The target was an Activator of Hsp90 ATPase homologue 1/2-like C-terminal domain-containing protein from Pseudomonadota: MSDGAQFTHAHMVRFERHLPGPPAQAWGYLAEPGRLPGWYGDGRIEPRVGGAVSLMGGHIRGVVTQWQPPGRLAYTWNVYNPGDATSPYPESYVILTLAPTAEGTTFTLEHLPVLESFVKLNAMGWHTFVDMVDAAVRGEAVQGRDHYMAQNAQRYGVDLGNRPG

The starting design was an 80-residue minibinder: MTIEEIILNGIADWFDSYVGNFSDDILDYDLEIEEIDEDPEGGKTYLVRMDMVVFITGPTTFEFRVYVSADGDAEVERTN

Predicted complex (target, then binder):
């Protein structure tokens, strides 16, 4: 099939977790970066469609595409490395849902498209976020990011090697 | 301080001037440093390649030109 369209696939990172309590109990941990200290750093998500998203000190920038508290938050996700005037990577989408069940809430996180070379690091990073949200919703002490990150680096085969500082 | 330490510190400051606390998100890095010039006062210019793995966002490579004065002050310019 040399000159026609080809139908192919892109990577999506997806997590699903059961959380205790109703969607509203978890919503703030997804929508308000300051509620998970040490994950998003100096992060901000403006609470409206078209609102600005700035995470990880401006490393991640985007726009809110869906805002339906307490059940759905979606935004675009663009990597701006230091000194970038424009993102050198394709724009991607993060979709977070909280759906009520008889026994609590189903939390789903989806990030798409994810480049092949980023899949392990993206999965490790989101798994770390999901662990912190889960601990917070359950009323457990939320450990520092590095605690969960170390576990998840091992899980996904990511070397935590030579770090600055 | 070694020259590698001076260069790394200058690069870390440069990163953080664009993205707050960026250095905290570096999971692994490697530096390749090549001295390419020396001025009459003992300041030296280096080409630096820094391959890194950054939390959640993935692998990336930076290339810099770094000038280190005889007093050990670094000036960093990204070249890629």
């Amino acid at each position: 099939m040399s000159d026609g369209a080809q139908f192919t696939h892109a990577h999506m990172v997806r997590f699903e977790r059961h959380l205790p309590g109703p969607p509203a109990q978890a919503w703030g941990y997804l929508a308000e970066p300051g509620r998970l200290p040490g994950w998003y750093g100096d992060g901000r998500i403006e609470p409206r469609v078209g609102g600005a998203v700035s995470l990880m000190g401006g490393h991640i920038r985007g726009v809110v595409t869906q805002w339906q508290p307490p059940g759905r938050l979606a935004y675009t996700w663009n990597v701006y490395n230091p000194g970038d005037a424009t993102s050198p990577y394709p724009e991607s989408y993060v979709i977070l849902t909280l759906a009520p069940t008889a026994e609590g809430t189903t939390f789903t996180l989806e990030h798409l498209p994810v480049l092949e070379s980023f899949v392990k690091l993206n999965a490790m990073g989101w798994h770390t976020f999901v662990d912190m949200v889960d601990a917070a919703v359950r009323g457990e002490a939320v450990q520092g990011r590095d605690h969960y990150m170390a576990q998840n680096a091992q899980r996904y085969g990511v070397d935590l090697g030579n770090r600055p500082g | 301080m070694t020259i590698e330490e001076i260069i790394l510190n200058g690069i870390a400051d440069w990163f953080d001037s664009y993205v707050g606390n960026f250095s905290d998100d570096i999971l692994d890095y490697d530096l390749e440093i090549e001295e390419i010039d020396e001025d009459p006062e003992g300041g030296k210019t280096y080409l630096v390649r820094m391959d890194m793995v950054v939390f959640i966002t993935g692998p990336t490579t930076f290339e810099f030109r770094v000038y280190v004065s005889a007093d050990g002050d670094a000036e960093v310019e990204r070249t890629n």

The site centred on a largely hydrophobic pocket, where target W39, M56, W77, G125, W126 and M149 received binder F55 and I56. The binder's helix lay against target P82, while its first strand and the preceding loop followed target L160 to P164.

All structures were computer models, and every effect on binding was predicted from them rather than measured. Each step mutated the template, meaning the best design so far, and only helpful steps were carried forward.

## Step 1: Positions 15, 58 and 59

Mutating F to Y at position 15, G to Y at 58 and P to Y at 59 was predicted to be very harmful. In the third strand, Y58 gained hydrogen bonds to target H59 and N81, but binder F22 left target H59 and P82, and binder G20 lost its backbone bond to target G57. The added bulk may have displaced that loop, though no mutation was isolated.

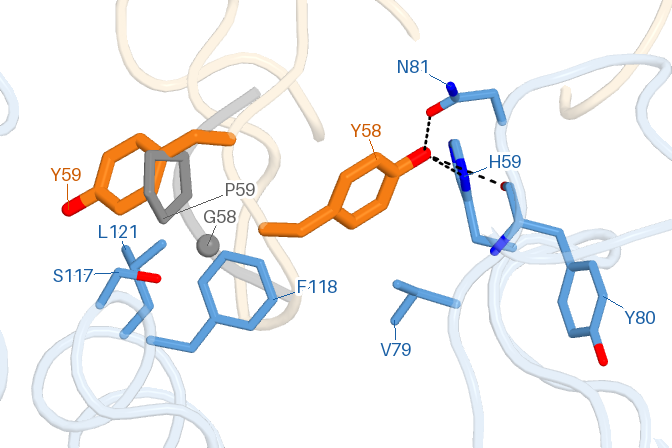
G to Y at 58 and P to Y at 59 near target H59, N81 and F118, with old side chains gray, new ones orange and target residues blue. Here and below, any dashes link polar atoms that lie close in one sampled model; the text goes by what most predictions agree on, which may be fewer bonds.

## Step 2: Position 56

I to L at position 56 was predicted to be harmless, leaving the template unchanged. Leucine kept this loop residue's pocket contacts and added target N122, suggesting that either aliphatic shape fitted.

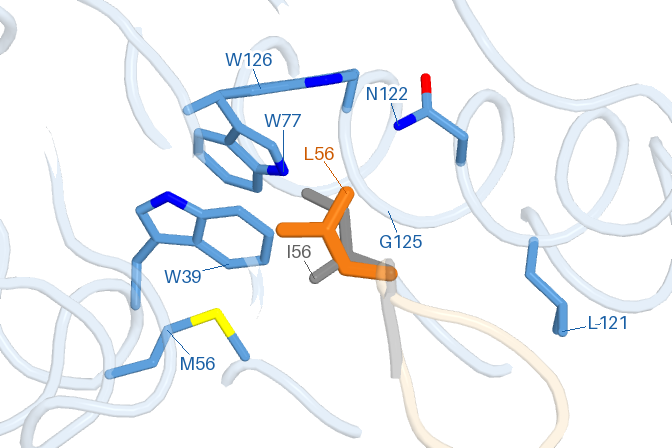
I to L at 56 among target W39, W77 and W126.

## Step 3: Positions 8 and 25

Together, L to I at position 8 and D to Y at 25 were predicted to be helpful, and both entered the template. Loop residue 25 traded a salt bridge with target R145 for packing against M56 and R145 and hydrogen bonds to the target backbone at Y40 and G41. Tyrosine's ring and hydroxyl plausibly suited this mixed surface. Helix residue I8 only grazed target P164, but its share remained unknown.

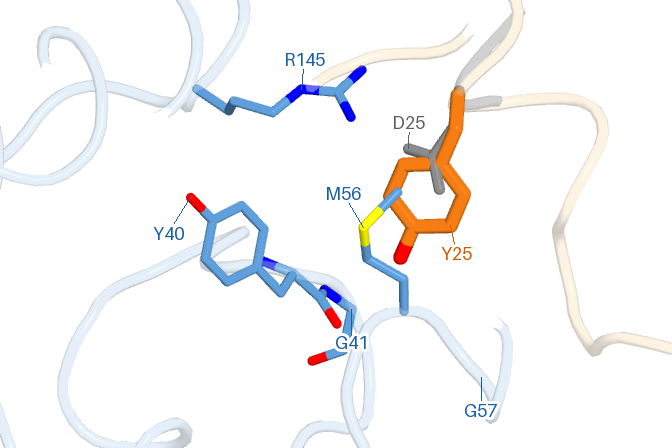
D to Y at 25 beside target Y40, G41, M56 and R145.

## Step 4: Positions 18 and 57

The prediction for Y to H at position 18 with T to W at 57 was strongly harmful. Binder Y18 had rested on target P82 and G83, while T57 had hydrogen-bonded to target H59 and touched V79. The variant could not be placed reliably, so crowding by tryptophan was only a possible explanation.

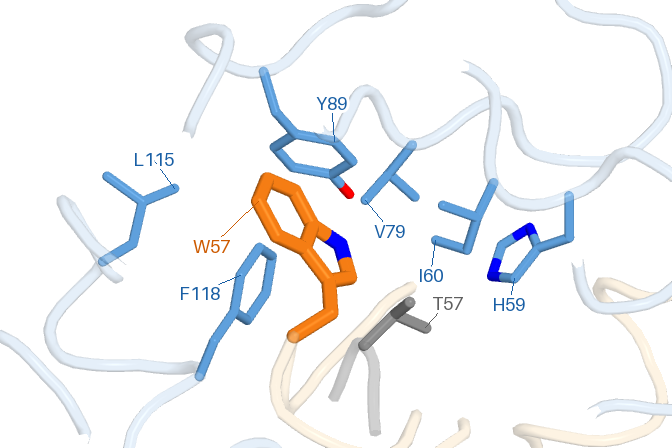
T to W at 57, overlaid on the template's pose near target H59 and V79.

## Step 5: Position 73

Changing D to E at position 73 was predicted to be harmless, with no gain. Neither acid made lasting contact with the target from this part of the fourth strand.

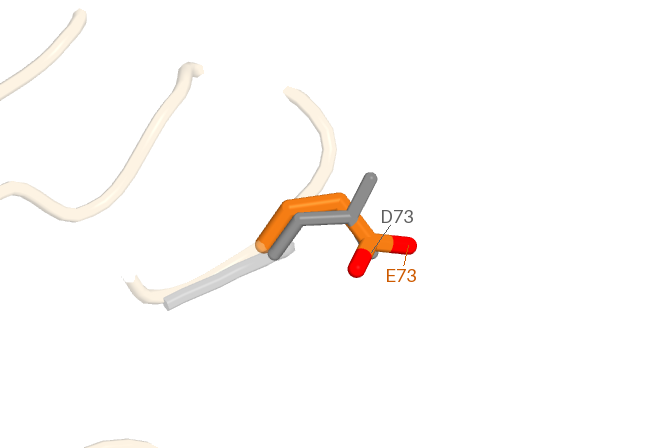
D to E at 75's neighbouring strand position 73, with no target residue close enough to draw.

## Step 6: Position 15

F to A at position 15 came out as helpful in the prediction and was kept. Alanine still reached target P82 from the helix. Binder G20 regained the backbone bond to target G57 lost in step 3, binder D24 formed a salt bridge with target R145, and binder F55 returned to target W39. Removing the ring may have let the loops settle.

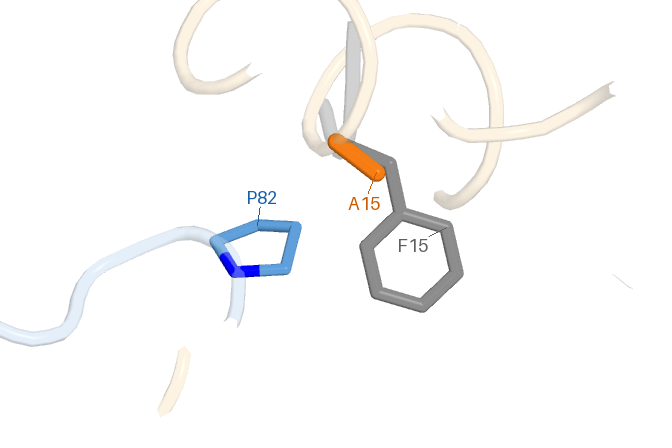
F to A at 15 against target P82.

## Step 7: Positions 20 and 56

Pairing G to P at position 20 with I to L at 56 was predicted to be harmless, and the template stayed. Proline, which has no backbone NH, replaced the hydrogen bond to target G57 with packing, while L56 remained in the pocket. That bond therefore seemed dispensable.

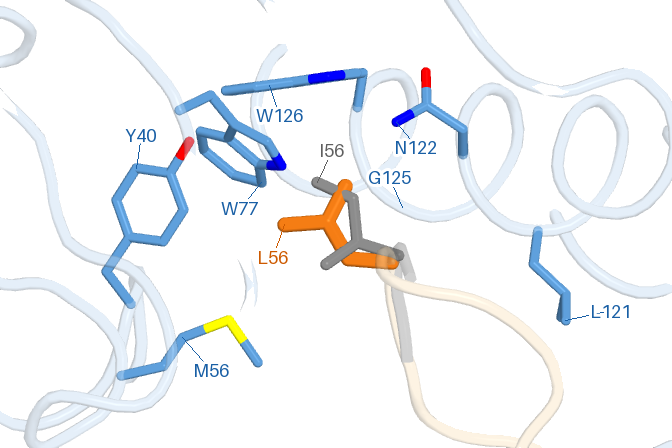
I to L at 56 near target Y40, W77 and N122.

## Step 8: Position 55

On its own, F to P at position 55 was predicted to be severely harmful. The phenyl ring had reached from its loop to target W39, M124, G125, R145 and M149, whereas proline met only M149. Proline probably left this hydrophobic surface poorly covered, and may also have constrained the loop.

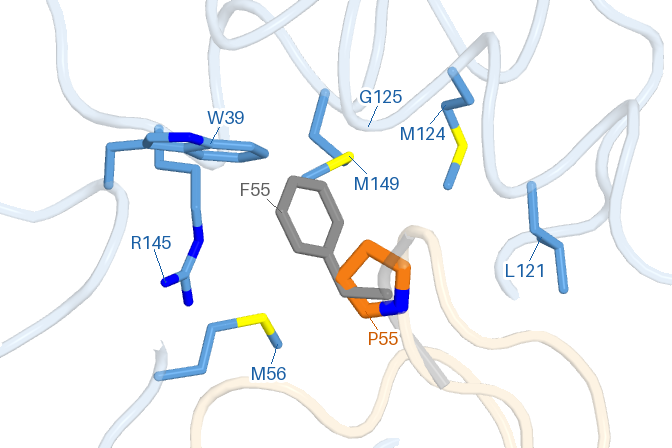
F to P at 55 among target W39, M124 and M149.

## Step 9: Position 28

D to T at position 28 was predicted to be very harmful. Threonine still touched target G161, but the hydrogen bond to the target's N162 backbone disappeared, as did the backbone bond between binder L27 and target G161. Aspartate apparently helped pin the first strand to this target loop.

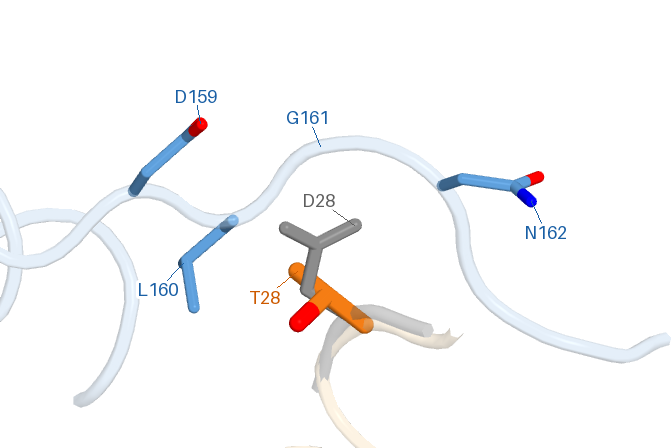
D to T at 28 beside target G161 and N162.

## Step 10: Positions 55 and 56

Combining F to P at position 55 with I to L at 56 was predicted to be harmful, though less so than proline alone. Residue 55 lost target M124, G125 and R145 but kept W39, and the L56 backbone bonded to target L121 and N122. Leucine may have helped the altered loop reseat.

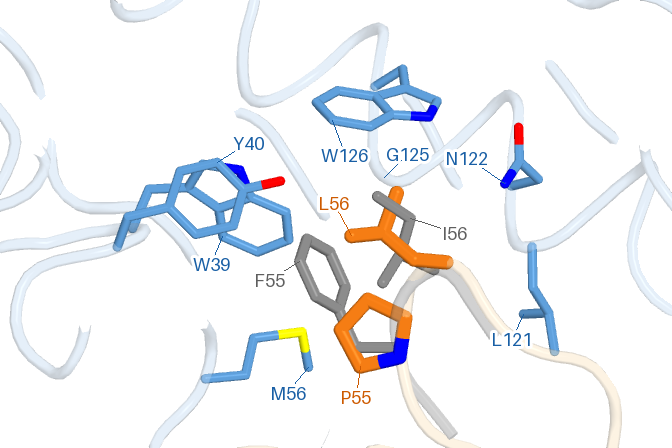
F to P at 55 and I to L at 56 near target W39, L121 and N122.

## Step 11: Positions 6 and 55

With I to V at position 6, F to P at 55 was predicted to be very harmful. Helix residue 6 had no stable target contact in either form. Proline lost target W39, M124, G125 and R145, again pointing to the missing ring.

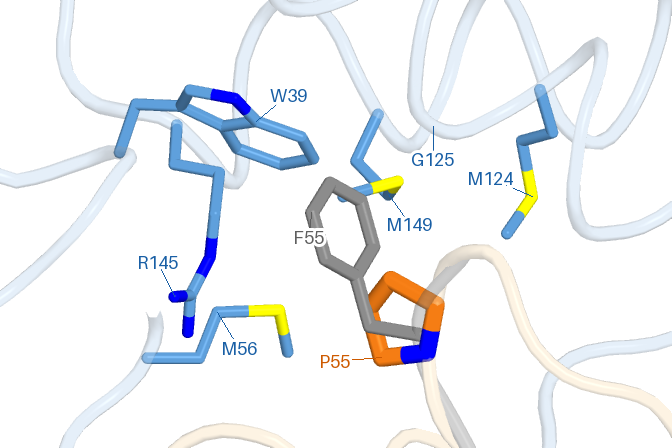
F to P at 55 near target W39, M56 and M149.

## Step 12: Positions 22, 24 and 28

F to M at position 22, D to Y at 24 and D to Y at 28 made a combination predicted to be severely harmful. It removed a ring lying on target H59 and P82, an acid paired with target R145 and R163, and the acid bonded to target N162. No trustworthy arrangement of the complex emerged, so the new contacts were unknown.

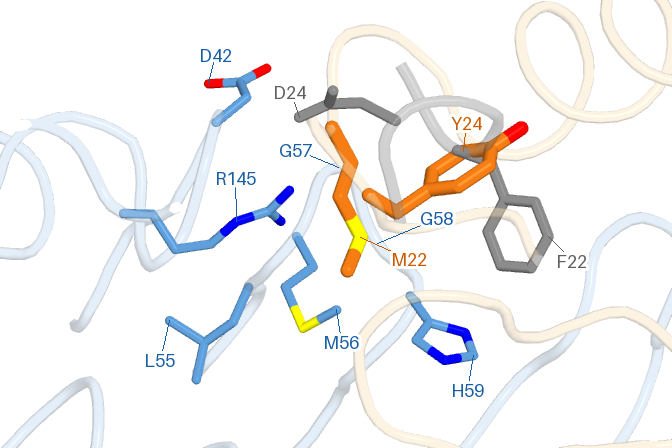
F to M at 22 and D to Y at 24, overlaid on the template's pose near target H59 and R145.

## Step 13: Positions 22, 23 and 56

Mutating F to L at position 22, S to F at 23 and I to W at 56 was predicted to be very harmful. L22 kept its partners, F23 met target P164, and W56 reached target I60 and N122 but lost M56. Elsewhere, binder V19 left target H59, and binder D24 lost its salt bridge to target R145. The larger rings may have shifted the binder, making new contacts at the expense of old ones.

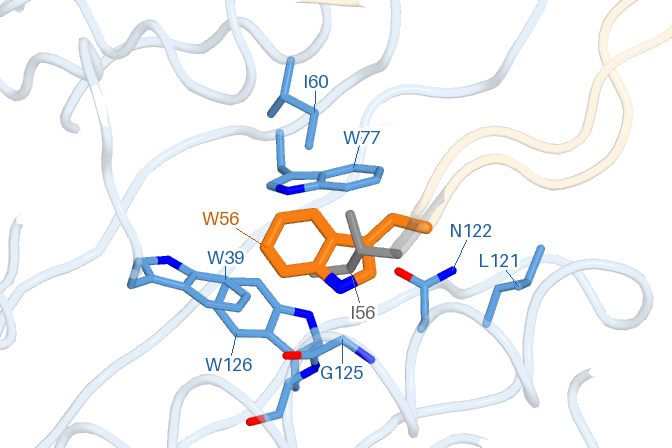
I to W at 56 among target I60, W77 and W126.

## Step 14: Positions 18, 56 and 62

Y to Q at position 18, I to L at 56 and F to L at 62 were jointly predicted to be helpful, and all joined the template. L56 kept the pocket contacts and added a hydrogen bond from its backbone to target N122. Helix residue Q18 retained target P82 but lost G83, while strand residue L62 drew back from target N81 and P82. Less bulk near target P82 echoed step 6, but no single mutation could be credited.

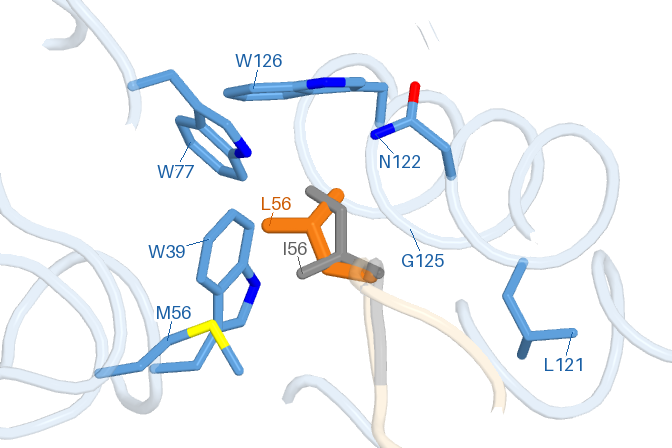
I to L at 56 beside target W77, N122 and W126.

## Step 15: Positions 28 and 57

For D to Y at position 28 with T to V at 57, the prediction was strongly harmful. As in step 9, the hydrogen bonds from binder residues 27 and 28 to target G161 and N162 vanished. Valine gained packing against target F118 but lacked the hydroxyl to bond with target H59. Either polar loss could have mattered.

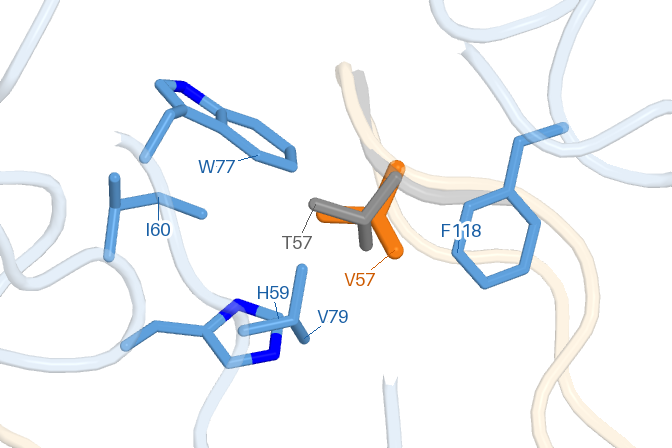
T to V at 57 near target H59, V79 and F118.

## Step 16: Positions 24, 25 and 78

D to L at position 24, Y to W at 25 and R to A at 78 were predicted to be very harmful together. W25 packed broadly, but L24 could not form salt bridges with target R145 and R163. In the fourth strand, A78 lost both the salt bridge to target D84 and the bond to the target's P82 backbone. The lost charge pairs probably outweighed any added packing.

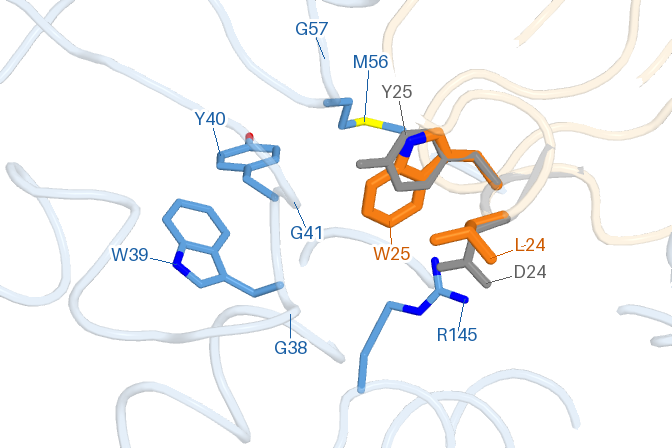
D to L at 24 and Y to W at 25 near target Y40, M56 and R145.

## The resulting design

The best design came from step 14 and was predicted to be far better than the start. It carried I8, A15, Q18, Y25, L56 and L62.

Its sequence was: MTIEEIIINGIADWADSQVGNFSDYILDYDLEIEEIDEDPEGGKTYLVRMDMVVFLTGPTTLEFRVYVSADGDAEVERTN

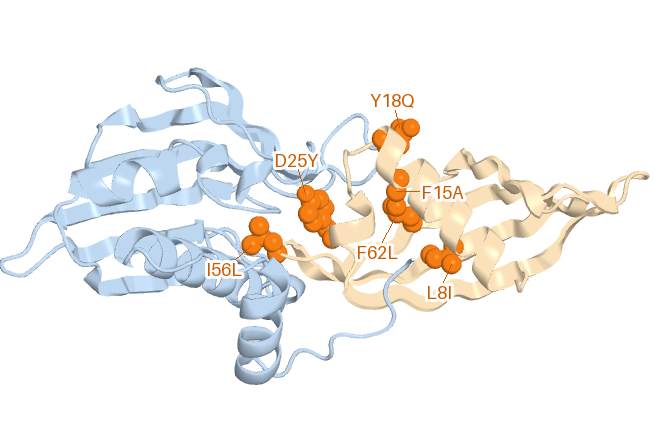
The final complex, with the target pale blue, the binder pale orange and side chains that differ from the start as orange spheres.

The predictions favored a binder that filled the pocket with an aromatic F55 and a medium-sized aliphatic residue, leucine or isoleucine, at 56. Around that core, they favored D28 for bonding to the target's N162 backbone. Combined mutations gave less direct support for D24 facing target R145 and R163, Y25 against target M56, a small hydroxyl-bearing T57 at target H59, and R78 opposite target D84.

Near target P82, smaller side chains were preferred at binder position 15, and possibly at 18 and 62. The changes to avoid were proline at 55, replacing the interface aspartates and, more tentatively, large aromatic rings at 56 through 59.